Engineer: The target is a GAF domain-containing protein from Enterobacterales, with this sequence: MSEHLFRTNRLHSLYEALVHHASSPQVAFTTLLEEGLAAFDMTLGIISQIVDNRYTLLAVSPCQEDITPGMTFDIQDTYCQLVVQKGRIISVLNAGKHPDLKTHPVYRQMRLESYISAPLWVRGKIWGTINFSSTEIRT

The starting nanobody, numbered sequentially along the chain, is: QVQLQESGGGLVQAGGSLRLSCAASGNLSKFFGMGWYRQAPGKEREFVAAIYRDGATNYADSVKGRFTISRDNAKNTVYLQMNSLKPEDTAVYYCASLARQYWGQGTQVTVSS

In silico complex, binder last:
Amino acid sequence: MSEHLFRTNRLHSLYEALVHHASSPQVAFTTLLEEGLAAFDMTLGIISQIVDNRYTLLAVSPCQEDITPGMTFDIQDTYCQLVVQKGRIISVLNAGKHPDLKTHPVYRQMRLESYISAPLWVRGKIWGTINFSSTEIRT
Amino acid sequence: QVQLQESGGGLVQAGGSLRLSCAASGNLSKFFGMGWYRQAPGKEREFVAAIYRDGATNYADSVKGRFTISRDNAKNTVYLQMNSLKPEDTAVYYCASLARQYWGQGTQVTVSS
Repeated sequence: MSEHLFRTNRLHSLYEALVHHASSPQVAFTTLLEEGLAAFDMTLGIISQIVDNRYTLLAVSPCQEDITPGMTFDIQDTYCQLVVQKGRIISVLNAGKHPDLKTHPVYRQMRLESYISAPLWVRGKIWGTINFSSTEIRT
Repeated sequence: QVQLQESGGGLVQAGGSLRLSCAASGNLSKFFGMGWYRQAPGKEREFVAAIYRDGATNYADSVKGRFTISRDNAKNTVYLQMNSLKPEDTAVYYCASLARQYWGQGTQVTVSS
């Protein structure tokens, strides 16, 4: 199994757990993010909600003071615009060489090089995303 | 609510040096990252440098080798050491969190030829 396919299957498993336990408390979101950070060897994990192109952070791990739940962004100012556009899992190993991300303002400012993200579907619509990222390239 | 305050700007001759400081009210060891941005008159604000929680740094090509970003978590302060200054470095310099939610009010740097 390729590294990309392995990561995609792991993210599908986390997605299914979240969907089947959507009534879980906020602590479950944080635990899921911590597990995903370890599983994908990433340094920033986020669960977000998307409403009318507004991207709102619901959970962030590890705890940060400058990136916190409740913050909102335009979806176009996040990598997750690719998730909404494609409607599927997005995996990026080197954002600096990605045709859509290498010029993205978030890349230039945050230098998130690696990224894996899945849409969270509710009633046939993308409700939000779960994603993991790092400043380091992955191979 | 994080508050950021820049200091250290001023007038300097070309080839000179300045050190900017950015004092944060929050705990910098728990920030994802901090950056410096600058805006010259009539131009859009541009990225200068970033420092991340893990100590990694990133620079705009125009300042690589001349500017150094650093951080002192005990003092809750981020620094920008600017060496070999050029007239085109003249701008208002801002510190900000990398998610761009928190900004300082800026400090003027003027480089005379």

Analyst: All structures and binding changes here are computed predictions, not laboratory observations.

Engineer: What does Asn27Tyr do in the binder's CDR1?

Analyst: It is predicted to be strongly deleterious. Asn27 hydrogen bonds through its backbone to target Glu65, and with tyrosine the model cannot place the binder reliably. A backbone bond need not depend on the side chain, so the ring's bulk or a changed loop shape may be responsible. Asn27 stays.

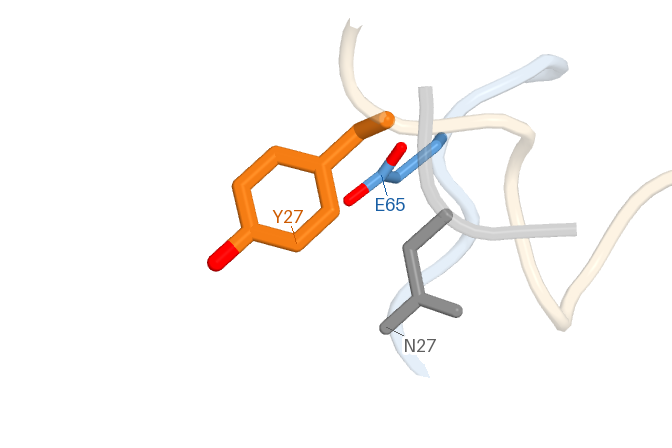
Asn27Tyr is overlaid on the earlier pose beside target Glu65, with the old side chain gray, the new one orange and the target blue. Throughout, dashed lines are the polar contacts of just the one model drawn; the text counts only contacts that most of the models share.

Engineer: What about Ala56Asn in CDR2 together with Leu98Val in CDR3?

Analyst: This candidate is more likely to bind, by the model, and becomes the best design so far. Ala56 has no stable contact, while Asn56 grazes target Thr135. Leu98 only brushes target Gln109 and Met110, whereas Val98 packs against that methionine, a suitable nonpolar partner.

Nearby, binder Asp54 gains a hydrogen bond to target Thr135, and binder Asn58 to the backbone of target Arg108. Binder Tyr52 leaves Thr135 and moves its bond from the backbone of Met110 to that of Gln109, while binder Arg53 loses its bond to target Cys63. Neither substitution can take the credit alone.

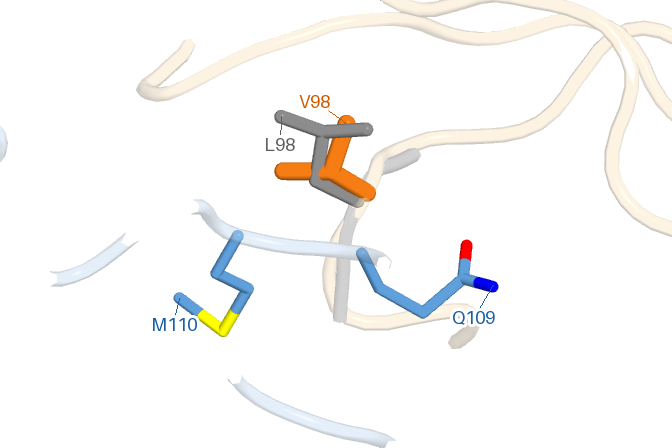
Leu98Val is shown with target Gln109 and Met110.

Engineer: With both carried forward, how does Lys30Arg in CDR1 fare?

Analyst: It is predicted to be neutral, so Lys30 remains. Either residue rests against target Glu65 and shares a backbone-to-backbone hydrogen bond with it. Both offer a long, positive side chain beside an acidic one, which probably makes them interchangeable.

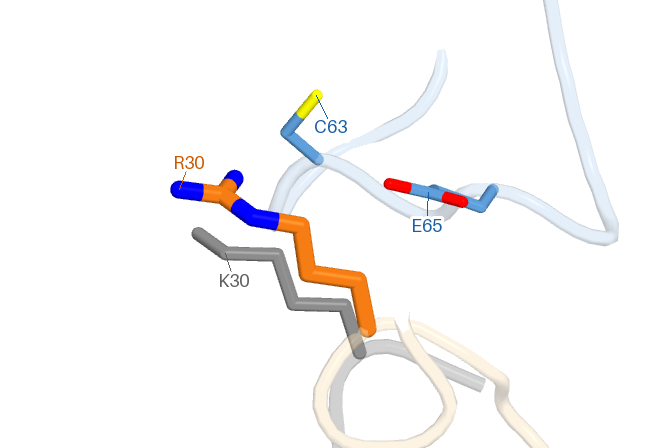
Lys30Arg is shown with target Cys63 and Glu65.

Engineer: And Tyr52Trp in CDR2?

Analyst: By the model, that candidate is less likely to bind. Both rings lie against target Met110 and Arg111. Tryptophan also reaches target Thr135, and bonds to the target backbone at Met110 instead of Gln109. The contacts give no clear reason for the decline, and Tyr52 is kept.

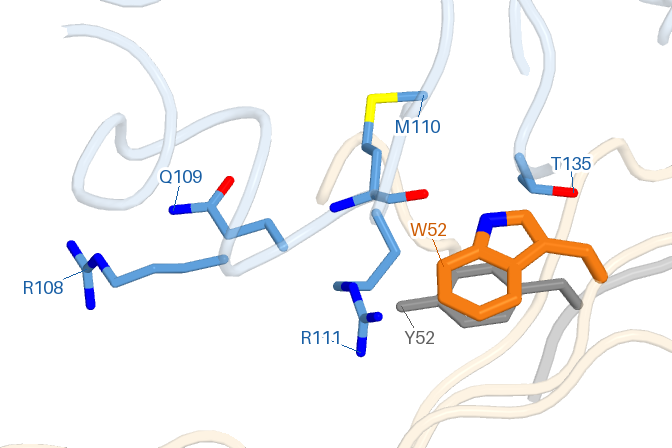
Tyr52Trp appears among target Arg108, Gln109, Met110, Arg111 and Thr135.

Engineer: What happens with Phe32Gly in CDR1?

Analyst: Binding becomes far less likely, by the model. Phe32 packs against target Leu44, Ile67, Met110, Leu112 and Thr135, a largely hydrophobic patch, while its backbone bonds to target Asp66. With glycine, no dependable arrangement of the complex emerges. Removing the ring presumably takes away an anchor and loosens the loop, so Phe32 stays.

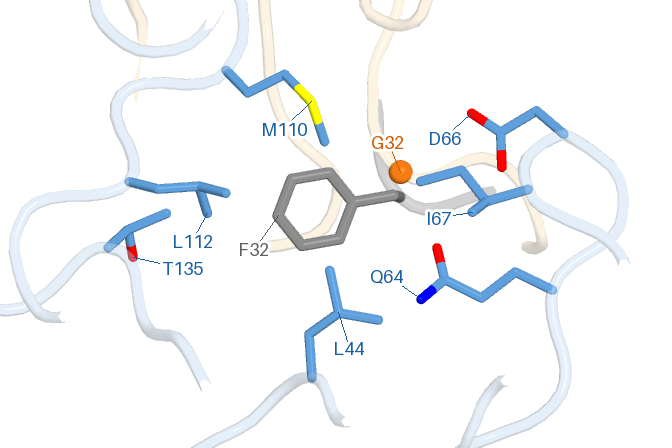
Phe32Gly is shown with target Leu44, Gln64, Asp66, Ile67, Met110, Leu112 and Thr135.

Engineer: How about Phe31Val, next door?

Analyst: It is predicted to be deleterious and is dropped. Phe31 lies across target Glu65 and Asp66, while valine meets only Asp66. Binder Asn27 also loses its bond to Glu65, and binder Tyr52 rearranges its contacts. A short side chain that branches near the backbone may support this loop less well.

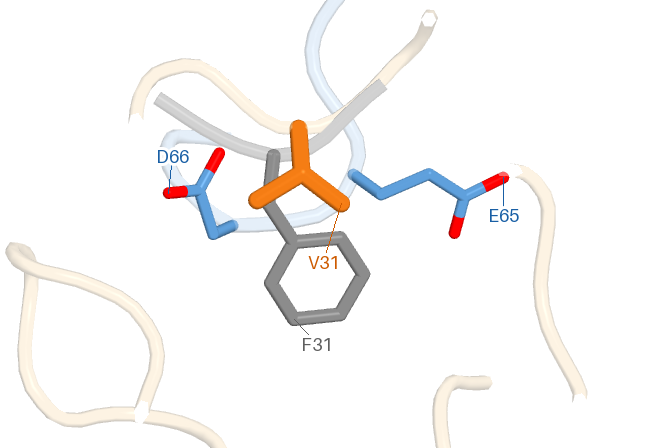
Phe31Val is drawn beside target Glu65 and Asp66.

Engineer: What does Gly33Ala do in the same loop?

Analyst: The model makes it less likely to bind, so Gly33 remains. The backbone bond to target Asp66 survives, and some contacts form elsewhere, but binder Tyr52 loses its hold on target Gln109, Met110 and Arg111. The added methyl group may shift how the neighboring loops sit.

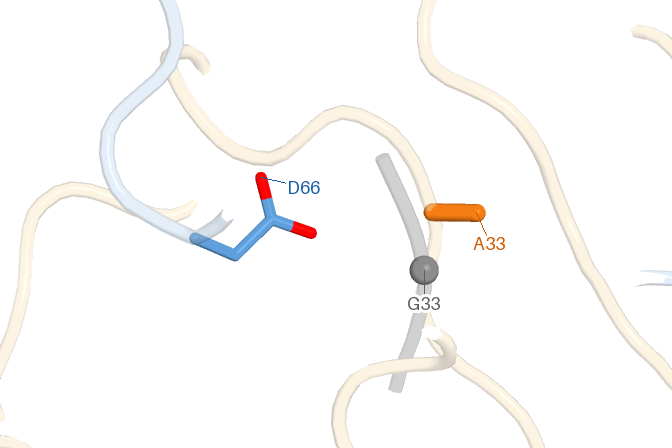
Gly33Ala is shown with target Asp66.

Engineer: And Asn58Glu in CDR2?

Analyst: That substitution is predicted to be deleterious. Asn58 hydrogen bonds to target Arg111 and the backbone of target Arg108. Glutamate still packs against Arg111 and forms a salt bridge with it, but the bond to Arg108 disappears. An amide can donate a hydrogen bond where a carboxylate cannot, which may matter more here than pairing charges. Asn58 is retained.

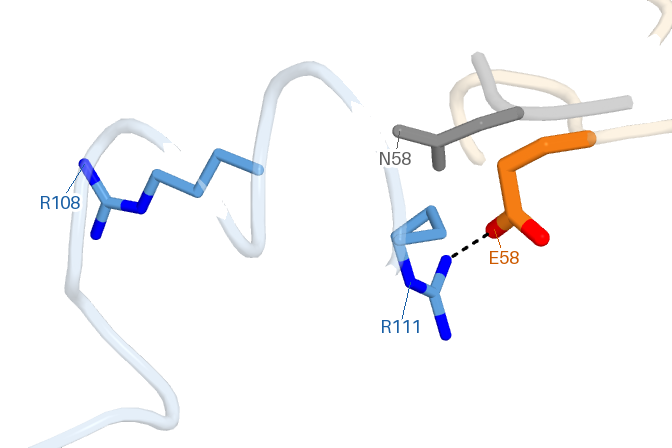
Asn58Glu appears with target Arg108 and Arg111.

Engineer: What comes of combining Phe32Val in CDR1 with Arg53Phe in CDR2?

Analyst: The pair is less likely to bind, by the model, and neither is kept. Val32 still meets target Leu44 and Ile67 and leans on Gln64 and Asp66, but misses Met110, Leu112 and Thr135. Arg53 only skims target Pro62, Cys63 and Gln64, whereas Phe53 rests on target Thr43. Poorer coverage of the hydrophobic patch is a plausible cause, though the two effects cannot be separated.

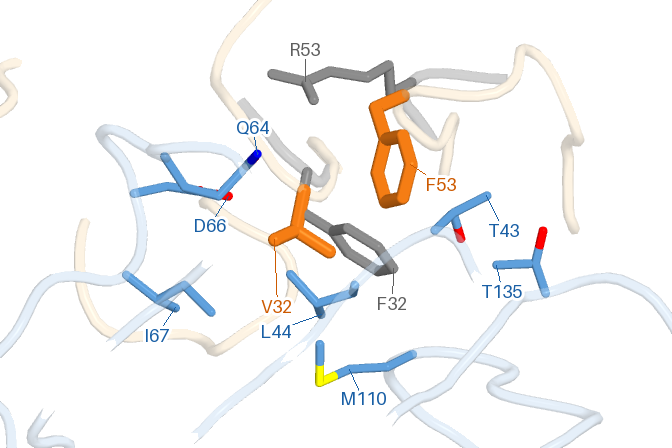
Phe32Val and Arg53Phe are shown with target Thr43, Leu44, Gln64, Asp66, Ile67, Met110 and Thr135.

Engineer: How does Phe31Asn in CDR1 fare?

Analyst: It is predicted to be strongly deleterious and is discarded. Where phenylalanine packs against target Glu65 and Asp66, asparagine leaves the binder without a trustworthy placement. This suggests the position needs nonpolar bulk even though its target neighbors are acidic.

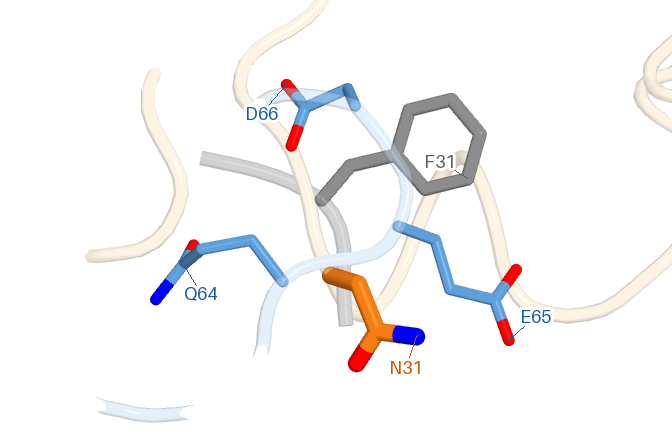
Phe31Asn is overlaid on the earlier pose near target Gln64, Glu65 and Asp66.

Engineer: What about Arg100Gly in CDR3?

Analyst: This one is predicted to be beneficial, and the candidate becomes the best design so far. Arg100 contacts target Gln109 in the starting design but has no lasting partner by this stage, and glycine only grazes Gln109.

The gains lie elsewhere. In the binder's framework, Tyr37 bonds to the backbone of target Gln109 and Phe47 packs against target Arg111, while binder Phe32 reaches target Gln64. Binder Asn27, Gly33 and Tyr52 lose hydrogen bonds. Shedding a long, idle side chain may let the framework settle closer.

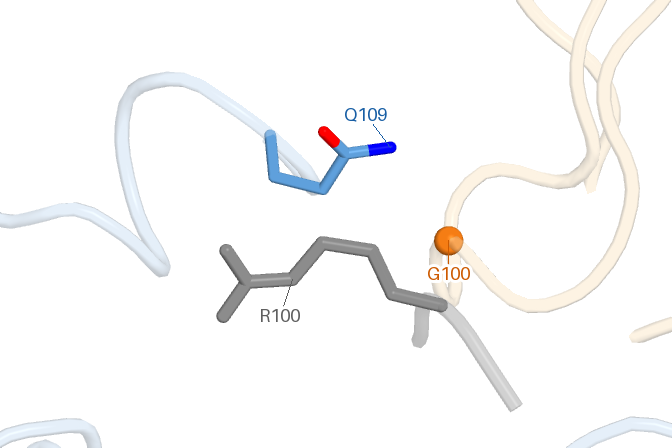
Arg100Gly is drawn beside target Gln109.

Engineer: On that background, what does Phe31Leu do in CDR1?

Analyst: By the model it is more likely to bind, so Leu31 joins the best design so far. Leucine keeps the packing against target Asp66 and gives up Glu65. Valine has the same contact with the opposite outcome, albeit on an earlier background, so contacts alone don't explain this. Leucine's longer nonpolar side chain, branching farther from the backbone, may fit the loop better.

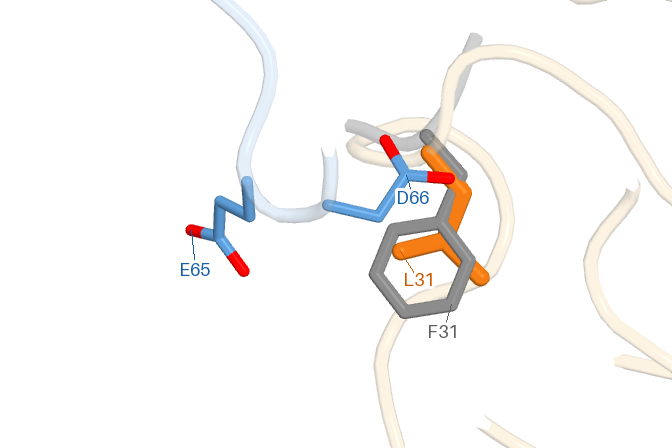
Phe31Leu is shown with target Glu65 and Asp66.

Engineer: And Phe32Ile beside it?

Analyst: It is predicted to be deleterious. Isoleucine keeps the backbone bond to target Asp66 and touches target Gln64 and Ile67, but loses Leu44, Met110, Leu112 and Thr135. Being hydrophobic is apparently not enough without the ring's breadth to span the patch. Phe32 stays.

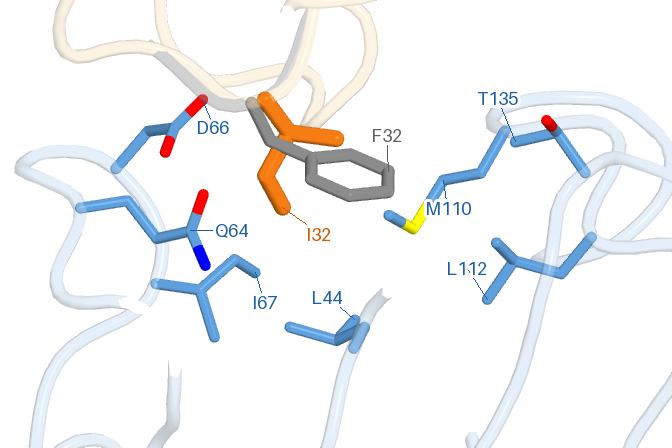
Phe32Ile appears among target Leu44, Gln64, Asp66, Ile67, Met110, Leu112 and Thr135.

Engineer: What happens with Val98Trp in CDR3?

Analyst: The candidate is far less likely to bind, by the model, and Val98 is kept. Tryptophan preserves valine's backbone bond to target Gln109, adds a bond to the backbone of target Met110, and covers target Leu44, Ile67, Met110 and Leu112. However, binder Phe32 loses the last three of those partners, and binder Asp54 comes near the like charge of target Glu136. The two rings seem to compete for the same patch.

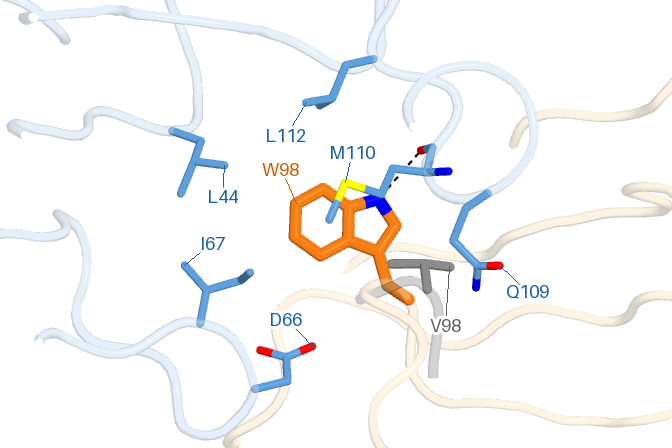
Val98Trp is shown with target Leu44, Asp66, Ile67, Gln109, Met110 and Leu112.

Engineer: How about Leu31Gln in CDR1 with Arg53Ile in CDR2?

Analyst: Together they are predicted to be strongly deleterious, and both are dropped. Beforehand, Leu31 rests on target Asp66 and Arg53 again bonds to the backbone of target Cys63. Afterward, the model finds no convincing way to seat the binder. A polar residue at binder position 31 recalls the asparagine result, but either substitution could be responsible.

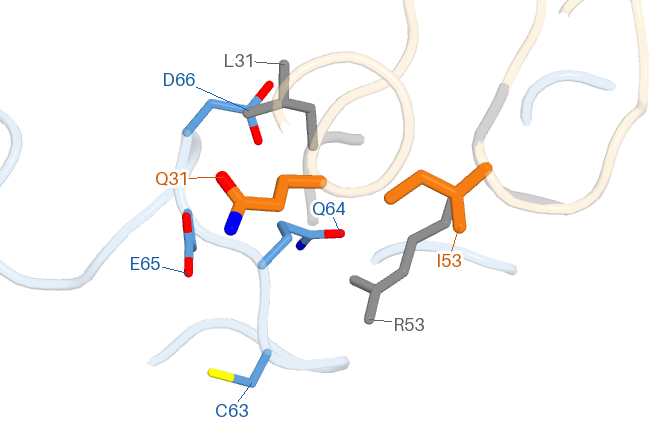
Leu31Gln and Arg53Ile are overlaid on the earlier pose near target Cys63, Gln64, Glu65 and Asp66.

Engineer: What is the effect of Gly100Ala in CDR3?

Analyst: It is predicted to be neutral, and Gly100 is kept. Glycine makes only glancing contact with target Gln109, while alanine's methyl group packs against it without any evident benefit. This fits the idea that being small matters more at this position than touching the target.

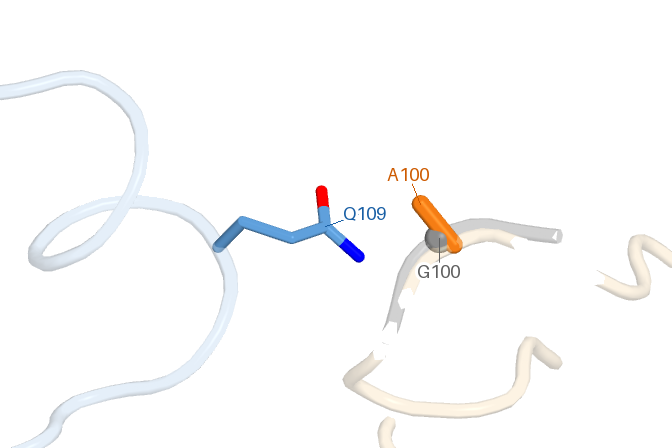
Gly100Ala is shown beside target Gln109.

Engineer: What does Arg53Tyr do in CDR2?

Analyst: It makes binding much less likely, by the model, so Arg53 remains. Tyrosine trades the bond to the backbone of target Cys63 for one to the backbone of target Thr43, and packs against Thr43 and target Pro62. Binder Gln101 also gains a bond to the backbone of target Asp66. These contacts don't account for so large a drop, though a flexible, positive arginine may better suit the acidic target loop nearby.

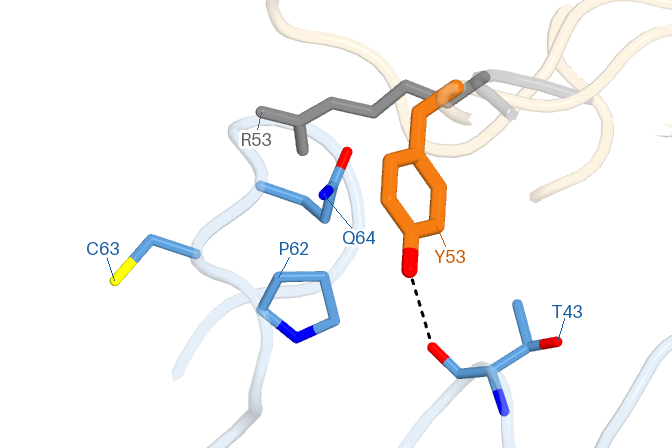
Arg53Tyr appears with target Thr43, Pro62, Cys63 and Gln64.

Engineer: Which design comes out best overall?

Analyst: The one carrying Phe31Leu, Ala56Asn, Leu98Val and Arg100Gly. By the model, it is far more likely to bind than the starting nanobody, and its interface is predicted with confidence. Its sequence is: QVQLQESGGGLVQAGGSLRLSCAASGNLSKLFGMGWYRQAPGKEREFVAAIYRDGNTNYADSVKGRFTISRDNAKNTVYLQMNSLKPEDTAVYYCASVAGQYWGQGTQVTVSS

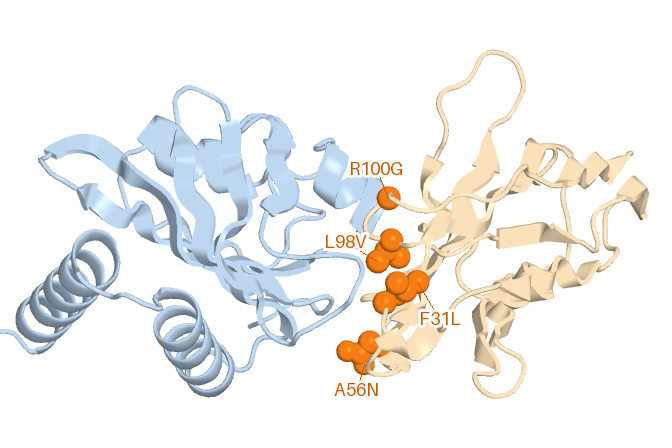
The whole final complex is shown with the target pale blue, the binder pale orange and the side chains that differ from the start as orange spheres.

Engineer: So what does this target want from a binder?

Analyst: The predictions favor phenylalanine at binder position 32, spanning the hydrophobic patch of target Leu44, Ile67, Met110 and Leu112. Beside it, against the target's acidic Glu65 and Asp66, they favor a sizable nonpolar residue at 31, with leucine the best of those tried, and accept lysine or arginine at 30. Asparagine is preferred to tyrosine at 27, and glycine to alanine at 33.

In CDR2, the favored residues are Tyr52, Arg53 and Asn58, whose side chains all hydrogen bond to the target's backbone. Asn56 and CDR3's Val98 are supported only as a pair. Position 100 does best with glycine or alanine, perhaps because that makes room for the framework. In the final design, binder Tyr37 bonds to target Gln109, binder Phe47 rests on target Arg111, and binder Glu44 forms a salt bridge with target Arg108.

The predictions argue against shrinking the side chain at 32, putting a short or polar one at 31, placing tryptophan at 52 or 98, swapping the arginine at 53 for tyrosine, or trading the amide at 58 for an acid. An added contact or salt bridge is no sure gain here when it displaces an existing interaction.